Nanobody design against a glycyl-tRNA synthetase

The target is glycyl-tRNA synthetase from the Parcubacteria group, possibly a single domain of the enzyme that attaches glycine to its tRNA.

Target sequence: MVWLIARLSISIIISDRSVLVALLEAYQEEDNRIVLKLPARIAPYKAAVFPLLKNKPELVAKAREIYSQLTANSLGPIAWDDRGNIGKRYFAQDEIGTPSCVTVDFDTLEKDTVTVRDRDTMKQETVAISELADFIKKRL

Starting nanobody, 116 residues: QVQLQESGGGLVQAGGSLRLSCAASGNIGYIEFMGWYRQAPGKEREFVAGIVEDREYYADSVKGRFTISRDNAKNTVYLQMNSLKPEDTAVYYCAAALEDDDYTYWGQGTQVTVSS

Computed backbone of the complex, before any changes:
């Protein structure tokens, strides 16, 4: 199903052959995932925002604030996902080429920091909310 | 329908230690979150510590003194509480959340009392 979304995006972009070549080169099958290592400018979402747990209203409320802040910063489309465990959400975004996933967790509530997972390396960094938009912007 | 059973509460002197346990039973699918909250008289229930997968989270007020751990084979979470203070006196509640469910399951609570 993820490839149906990518296929529809390719249909929209077909008039730009350099983009088609980038999509074909971005596709990678790795041991534990399928990842679309897209240049950020052609990724459908520029970042995703995840509350760690959907049944913790304090996490969801904080995540919605961060989602709104990122959307207001003209970064491009921002995804939201509150379903399934965090690992499944990371891999779902990998399959559609989202460069960065932002997780809002219990440390966010205490310290105003989030974790940002990089699509390509799968490594996570702790980033202050006040620096988050610039952090993501540098990776687009 | 998940049932949570706490144990290990009691009375302890300041500076002492207690270990709380919470076992989940019933129709337990994948448990995404297990953790501990506490409520002192006249106060709101507050987060103490939790585990999501392999990540541990702590309220700043208990960090360095409390350690949470989980035995996934037994669906049991533990809270080791060291260097206890009178301010830690509360009813401690186990909480769990399943991956496919919007509901938080709560235990009945266990009293922890820390005397000066």
């Amino acid at each position: 199903m993820v490839w149906l979304i990518a296929r529809l995006s390719i249909s929209i972009i077909i008039s730009d052959r350099s983009v088609l070549v980038a999509l074909l080169e971005a596709y990678q099958e790795e041991d534990n995932r399928i990842v679309l290592k897209l240049p950020a400018r052609i990724a459908p979402y520029k970042a995703a925002v995840f509350p760690l747990l959907k049944n913790k209203p304090e996490l969801v409320a904080k995540a919605r604030e961060i989602y709104s802040q990122l959307t207001a910063n003209s970064l491009g489309p921002i995804a939201w996902d509150d379903r399934g465990n965090i690992g499944k959400r990371y891999f779902a975004q990998d399959e559609i080429g989202t460069p960065s996933c932002v997780t809002v967790d219990f440390d966010t509530l205490e310290k105003d920091t989030v974790t940002v997972r990089d699509r390509d390396t799968m490594k996570q960094e702790t980033v202050a909310i006040s620096e988050l938009a610039d952090f993501i912007k540098k990776r687009l | 329908q998940v049932q949570l059973q706490e144990s290990g509460g009691g009375l302890v002197q300041a500076g002492g230690s207690l270990r709380l346990s919470c076992a989940a039973s019933g129709n337990i699918g994948y448990i995404e979150f297990m953790g501990w909250y506490r409520q002192a008289p006249g106060k709101e229930r507050e987060f103490v510590a939790g585990i999501v997968e392999d990540r541990e989270y702590y309220a700043d007020s208990v960090k360095g003194r409390f350690t949470i751990s989980r035995d996934n084979a037994k669906n049991t979470v533990y809270l080791q509480m060291n260097s206890l203070k009178p301010e830690d006196t509360a009813v401690y509640y186990c909480a769990a959340a399943l991956e496919d469910d919007d509901y938080t399951y709560w235990g009945q609570g266990t009293q922890v009392t820390v005397s000066s």

The target's site includes a loop from Leu52 to Lys56, a second stretch around Gly84, Asn85 and Lys88, and a patch from Asp105 to Lys111. Numbering is sequential along each chain, not an antibody scheme. All structures here are models, and all binding effects are predicted from them rather than measured.

At the start, the binder's Glu32 and Phe33 in CDR1, Val52 and Tyr57 in CDR2, and framework Phe47 pack around the target's Leu52, Leu53 and Phe106, while CDR3 makes polar contacts. Each design alters the best sequence so far, called the parent sequence. Swaps always name binder residues.

Design 1. The swaps are E53H in CDR2, where Glu53 grazes target Asn85, and D102T in CDR3, where Asp102 forms a salt bridge with target Lys54. Owing to this pair, the complex is predicted to weaken, and the parent sequence stays. No reliable binding arrangement emerges. Threonine cannot supply the charge that pairs with lysine, a plausible cause, although the histidine may also contribute.

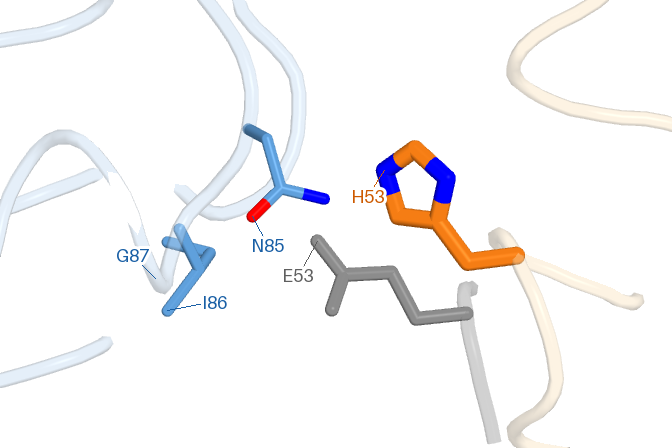
E53H near target Asn85, Ile86 and Gly87, with the old side chain gray, the new one orange and target residues blue. Each close-up shows one of several predicted models, with close polar atoms joined by dashes; the text counts only contacts that most of the models share.

Design 2. E53S shortens the same glutamate, and Y57A removes a ring that lies against target Leu52, Asp105, Phe106 and Asp107. Predicted affinity falls sharply, so neither swap is kept. The binder's placement becomes uncertain. Alanine cannot cover the surface that tyrosine does, making Y57A the likelier cause.

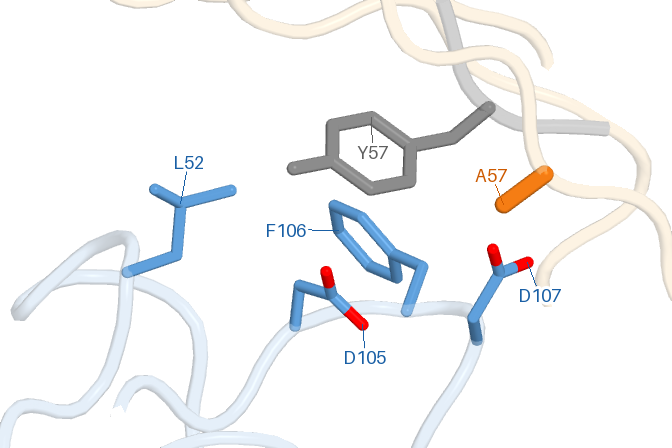
Y57A beside target Leu52, Asp105, Phe106 and Asp107.

Design 3. V52I adds one carbon to a CDR2 side chain nestled against target Leu52 and Leu53. Relative to the parent sequence, it greatly weakens the modelled association and is dropped. There is no dependable structure to inspect. Both residues are hydrophobic and beta-branched, so the inference is that the exact size and shape of valine matter here.

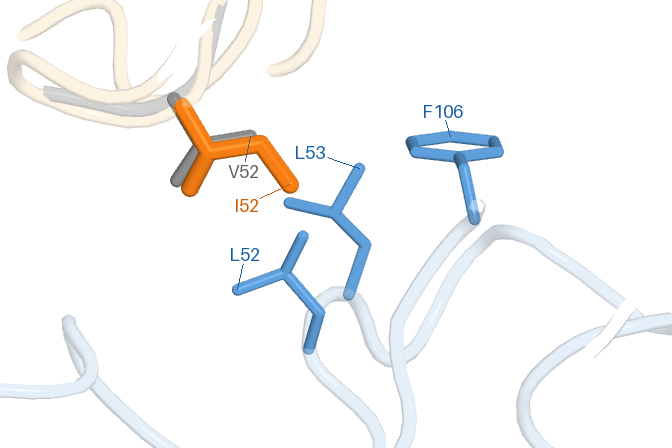
V52I, laid onto the parent sequence's pose, with target Leu52, Leu53 and Phe106.

Design 4. I28D places a charge at a CDR1 position with no lasting target contact. This swap improves predicted affinity and enters the parent sequence. Asp28 also stays clear of the target, but the binder's Asp100 gains a hydrogen bond to the backbone of target Gly84. The effect may be indirect, through loop conformation or overall charge.

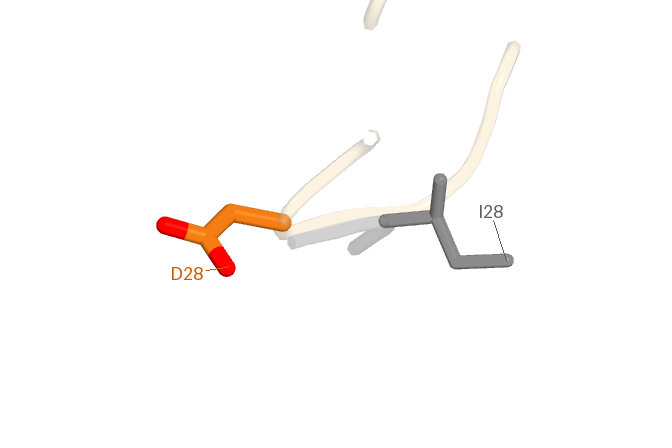
I28D, with no target residue close enough to be drawn.

Design 5. D100L, D101L and Y103S all alter CDR3. Asp100 bonds to the backbone of target Gly84, while Asp101 and Tyr103 use their own backbones to bond to target Asn55. With these swaps the modelled complex weakens greatly, and they are discarded. No convincing pose remains. Two leucines may suit this polar surface poorly, but the three effects cannot be separated.

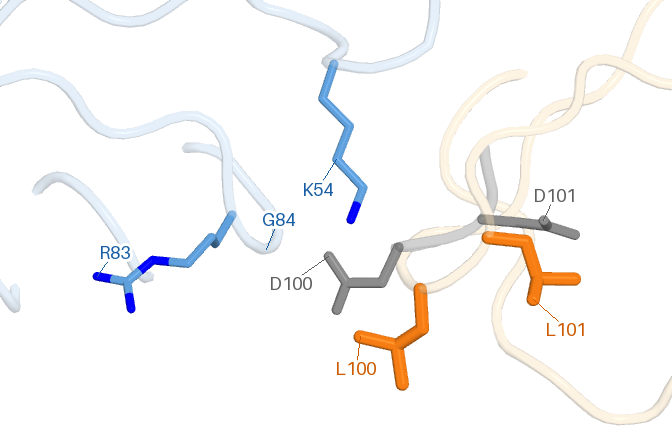
D100L and D101L near target Lys54, Arg83 and Gly84.

Design 6. E32F replaces a glutamate resting on target Leu53, and Y57H replaces the tyrosine spanning target Leu52 and Asp105 to Asp107. Expected affinity is much worse, and the parent sequence stands. The model cannot place the binder reliably. Histidine is smaller and more polar than tyrosine and may cover the patch poorly, or Phe32 may crowd the interface.

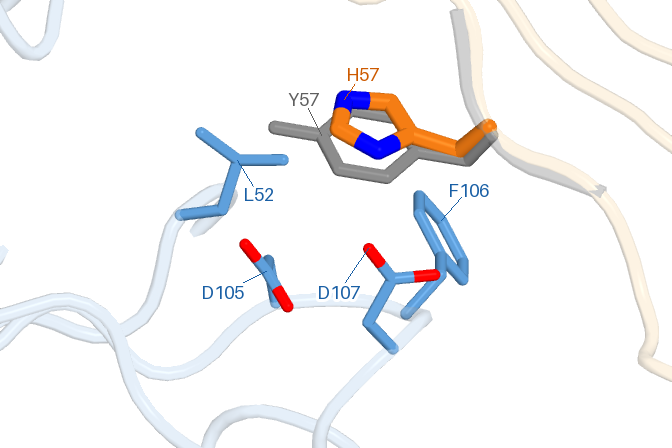
Y57H, laid onto the parent sequence's pose, with target Leu52, Asp105, Phe106 and Asp107.

Design 7. E99G, D100L and Y103L change residues that hold, respectively, a salt bridge to target Lys88, a bond to target Gly84 and a backbone bond to target Asn55. Compared with the parent sequence, the predicted association is far weaker, so the set is dropped. The pose is again unresolved. Glycine removes a charge partner and adds flexibility, which could add to any cost of the leucines.

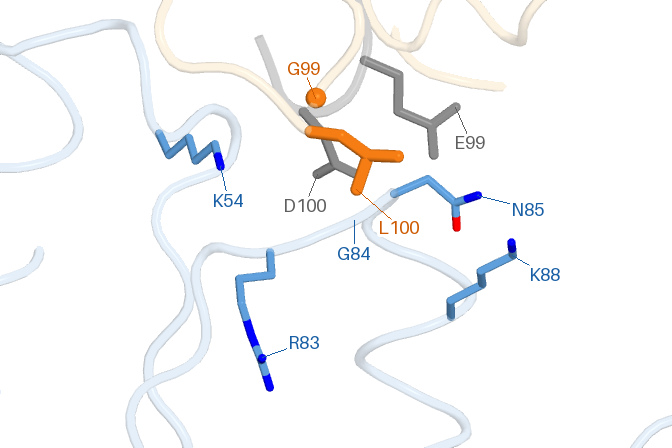
E99G and D100L near target Lys54, Gly84, Asn85 and Lys88.

Design 8. D100L now appears alone, replacing the aspartate bonded to the backbone of target Gly84. It lowers predicted affinity and is not kept. Leu100 finds no stable contact, suggesting that a bulky hydrophobic group has nothing to pack against here. The decline is smaller than in designs 5 and 7, so their other swaps probably added harm.

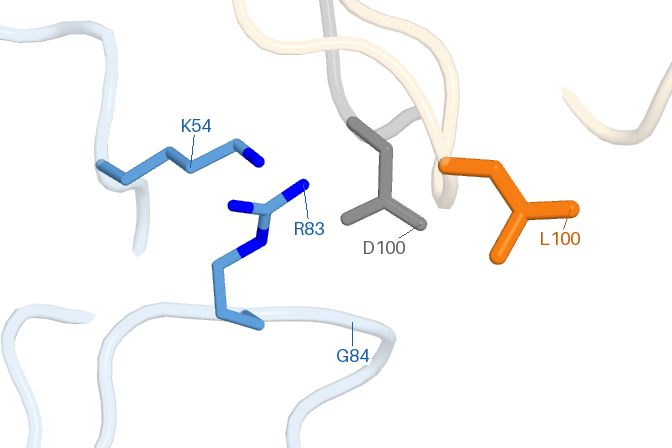
D100L near target Lys54, Arg83 and Gly84.

Design 9. V52S replaces the valine against target Leu52 and Leu53, and D100Q replaces the aspartate bonded to target Gly84. Owing to the pair, the computed complex is much weaker, and the parent sequence remains. No trustworthy arrangement is found. A small polar serine probably fits poorly against leucines, although glutamine's share is unknown.

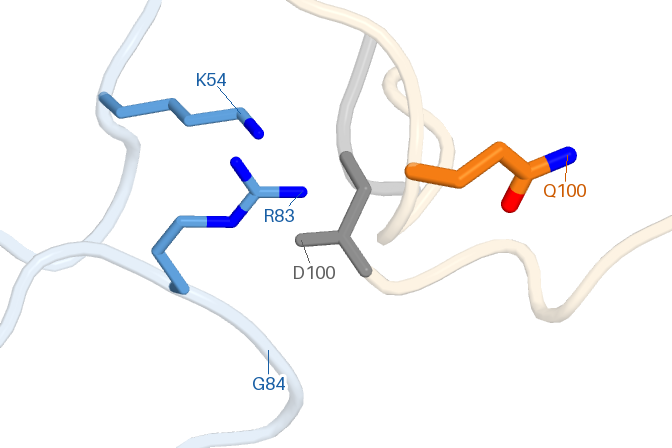
D100Q near target Lys54, Arg83 and Gly84.

Design 10. The swaps are D54E, at a CDR2 position without regular target contact, D100G, at the residue bonded to target Gly84, and T104D, at a threonine hydrogen-bonded to target Lys56. Predicted affinity improves, and all three carry forward. Asp104 forms a salt bridge with target Lys56 and a hydrogen bond to target Asn55, a possible source of the gain. Glu54 remains out of contact, and Gly100 only brushes target Lys54. The bond to Gly84 thus seems dispensable, so design 8 may reflect leucine's bulk or hydrophobicity.

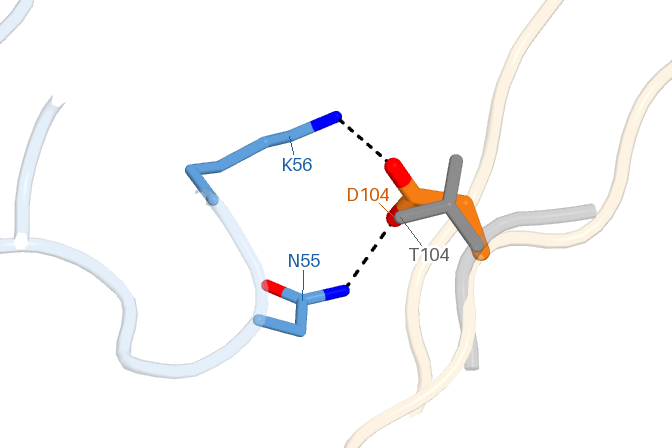
T104D beside target Asn55 and Lys56.

Design 11. R55Y replaces a CDR2 arginine lightly touching target Asp105, Thr115 and Gln124. It comes with D101L, at a residue skimming target Lys54 and Asn55, and D104E, which lengthens the partner of target Asn55 and Lys56. Relative to the parent sequence, the modelled association is far weaker, and none is retained. Tyr55 bonds to target Gln124, Leu101 grazes target Asn55, and Glu104 keeps the salt bridge but loses the hydrogen bond. These modest shifts do not clearly explain so large a fall.

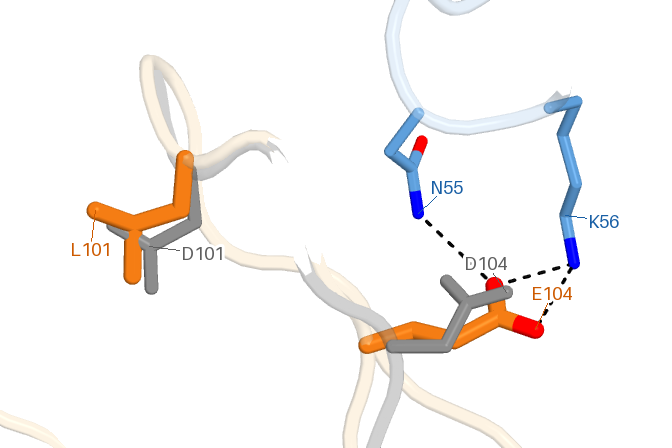
D104E and D101L beside target Asn55 and Lys56.

Design 12. E56L changes a CDR2 residue with no persistent target contact, and A97D changes a CDR3 alanine just reaching target Asn55. The pair raises predicted affinity and joins the parent sequence. Leu56 stays off the target, while Asp97 forms a salt bridge with target Lys56. The binder's Tyr37 and Asp104 release that lysine, and the bond to target Asn55 passes from Asp104 to the backbone of Asp101. Position 97 may be the better place for the counter-charge, though neither swap is tested alone.

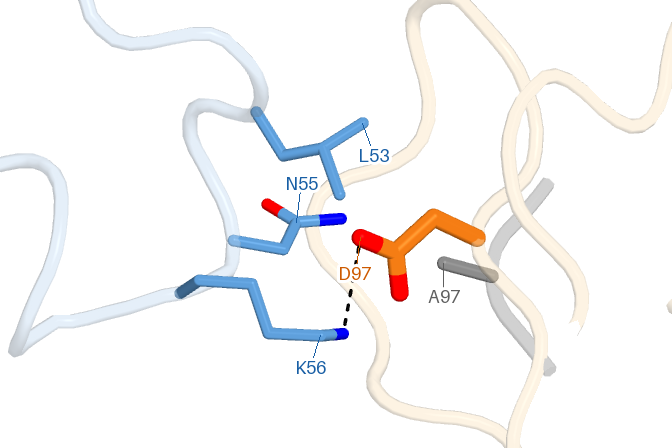
A97D near target Leu53, Asn55 and Lys56.

Design 13. D97H replaces that partner of target Lys56, and Y103G removes a ring from a residue now only grazing target Asn55. With both swaps the complex is predicted to weaken, so they are set aside. His97 packs and bonds with target Asn55, and Gly103 still grazes it. The binder's Tyr37 and Asp104 regain their earlier bonds, and Asp101 loses its own. This reversal is consistent with a preference for an acid at 97, but glycine could also loosen the loop.

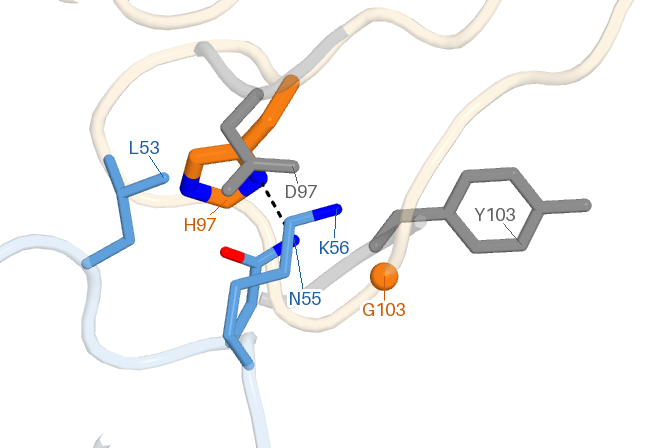
D97H and Y103G near target Leu53, Asn55 and Lys56.

Design 14. G100D and D104T restore two starting residues, where Gly100 brushes target Lys54 and Asp104 brushes target Asn55. Computed affinity improves, giving a new parent sequence. Thr104 hydrogen-bonds to target Lys56, while Asp100 only skims target Lys54. The binder's Asp101 gains a backbone bond to target Lys54, and its Asp60 loses one to target Glu110. With Asp97 already pairing with the target's Lys56, a neutral partner at 104 may fit better than another acid.

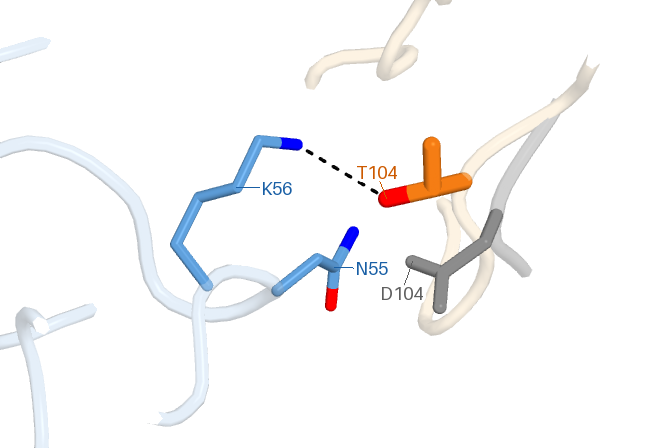
D104T beside target Asn55 and Lys56.

Design 15. V52I revisits the valine against target Leu52 and Leu53, alongside D102A, at the aspartate paired with target Lys54. Against the parent sequence, the predicted association weakens sharply, and both are rejected. Ile52 still contacts the leucines, but Ala102 merely grazes target Asn55. The binder's Glu99 and Asp101 each lose a hydrogen bond, while its Asp60 regains one. The lost salt bridge probably costs something, yet design 3 shows that isoleucine alone can be damaging.

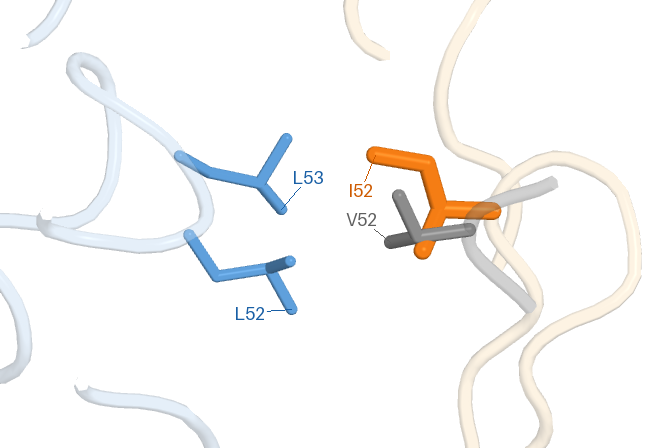
V52I against target Leu52 and Leu53.

Design 16. L98F enlarges a residue lightly touching target Asn55, and D101Y replaces one whose backbone bonds to target Lys54 and Asn55. These swaps leave predicted affinity about as it is, and the parent sequence is retained. Phe98 grazes target Lys54, and Tyr101 keeps the backbone bond to target Asn55, which needs no particular side chain. The binder's Glu32 leaves target Leu53 for a salt bridge with target Lys54, while its Glu99 loses the bridge to target Lys88. Gains and losses appear to cancel.

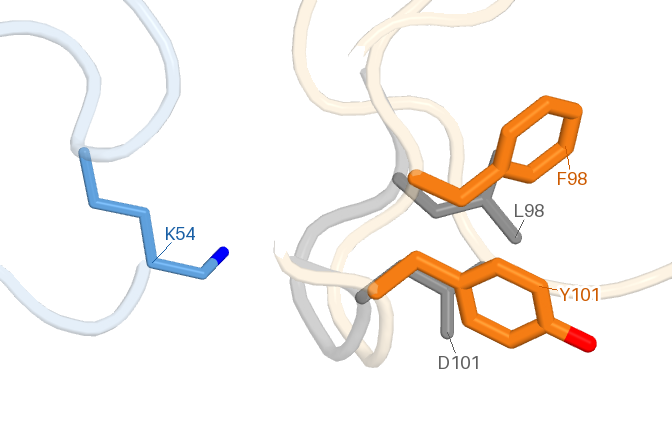
D101Y and L98F near target Lys54.

Design 17. Y57G removes the ring covering target Leu52 and Asp105 to Asp107, along with its hydrogen bond to Asp105. A59G trims a residue just touching target Glu110. Owing to these swaps, the modelled complex weakens greatly, and the parent sequence stands. Gly57 scarcely reaches target Phe106, and Gly59 loses contact. The binder's Arg55 moves onto target Leu52, Thr103 and Asp105, but apparently cannot make up for the tyrosine.

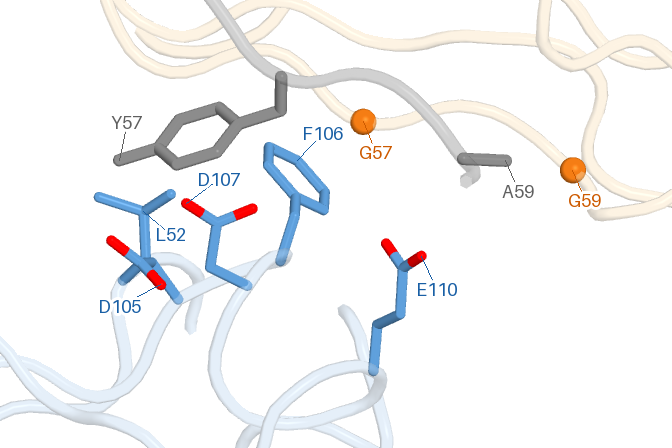
Y57G and A59G near target Leu52, Asp105, Phe106, Asp107 and Glu110.

The best overall is design 14, which differs from the start by I28D, D54E, E56L and A97D. It is predicted to bind far better than the starting nanobody, with a confidently modelled interface.

Final sequence: QVQLQESGGGLVQAGGSLRLSCAASGNDGYIEFMGWYRQAPGKEREFVAGIVEERLYYADSVKGRFTISRDNAKNTVYLQMNSLKPEDTAVYYCAADLEDDDYTYWGQGTQVTVSS

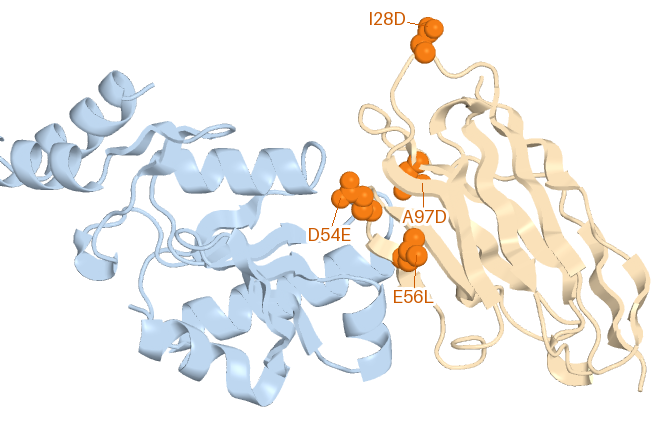
The final complex, with the target pale blue, the binder pale orange and side chains that differ from the start as orange spheres.

For this target, the predictions favor a closely fitted hydrophobic patch beside an acidic CDR3. On the binder, Phe33, Phe47, Val52 and Tyr57 cover the target's Leu52, Leu53 and Phe106. Position 52 favors valine, and every design replacing Tyr57 fares much worse, though always with a second swap. The binder's Asp97, Glu99 and Asp102 pair with target Lys56, Lys88 and Lys54, respectively. Neutral Thr104 also bonds to target Lys56, and binder Arg55 bonds to target Tyr90 and Gln124. Away from the interface, aspartate is favored at binder position 28, for reasons the contacts do not settle.

The predictions argue against resizing the binder's Val52, shrinking its Tyr57, placing leucine at 100, or removing the acids that face the target's lysines.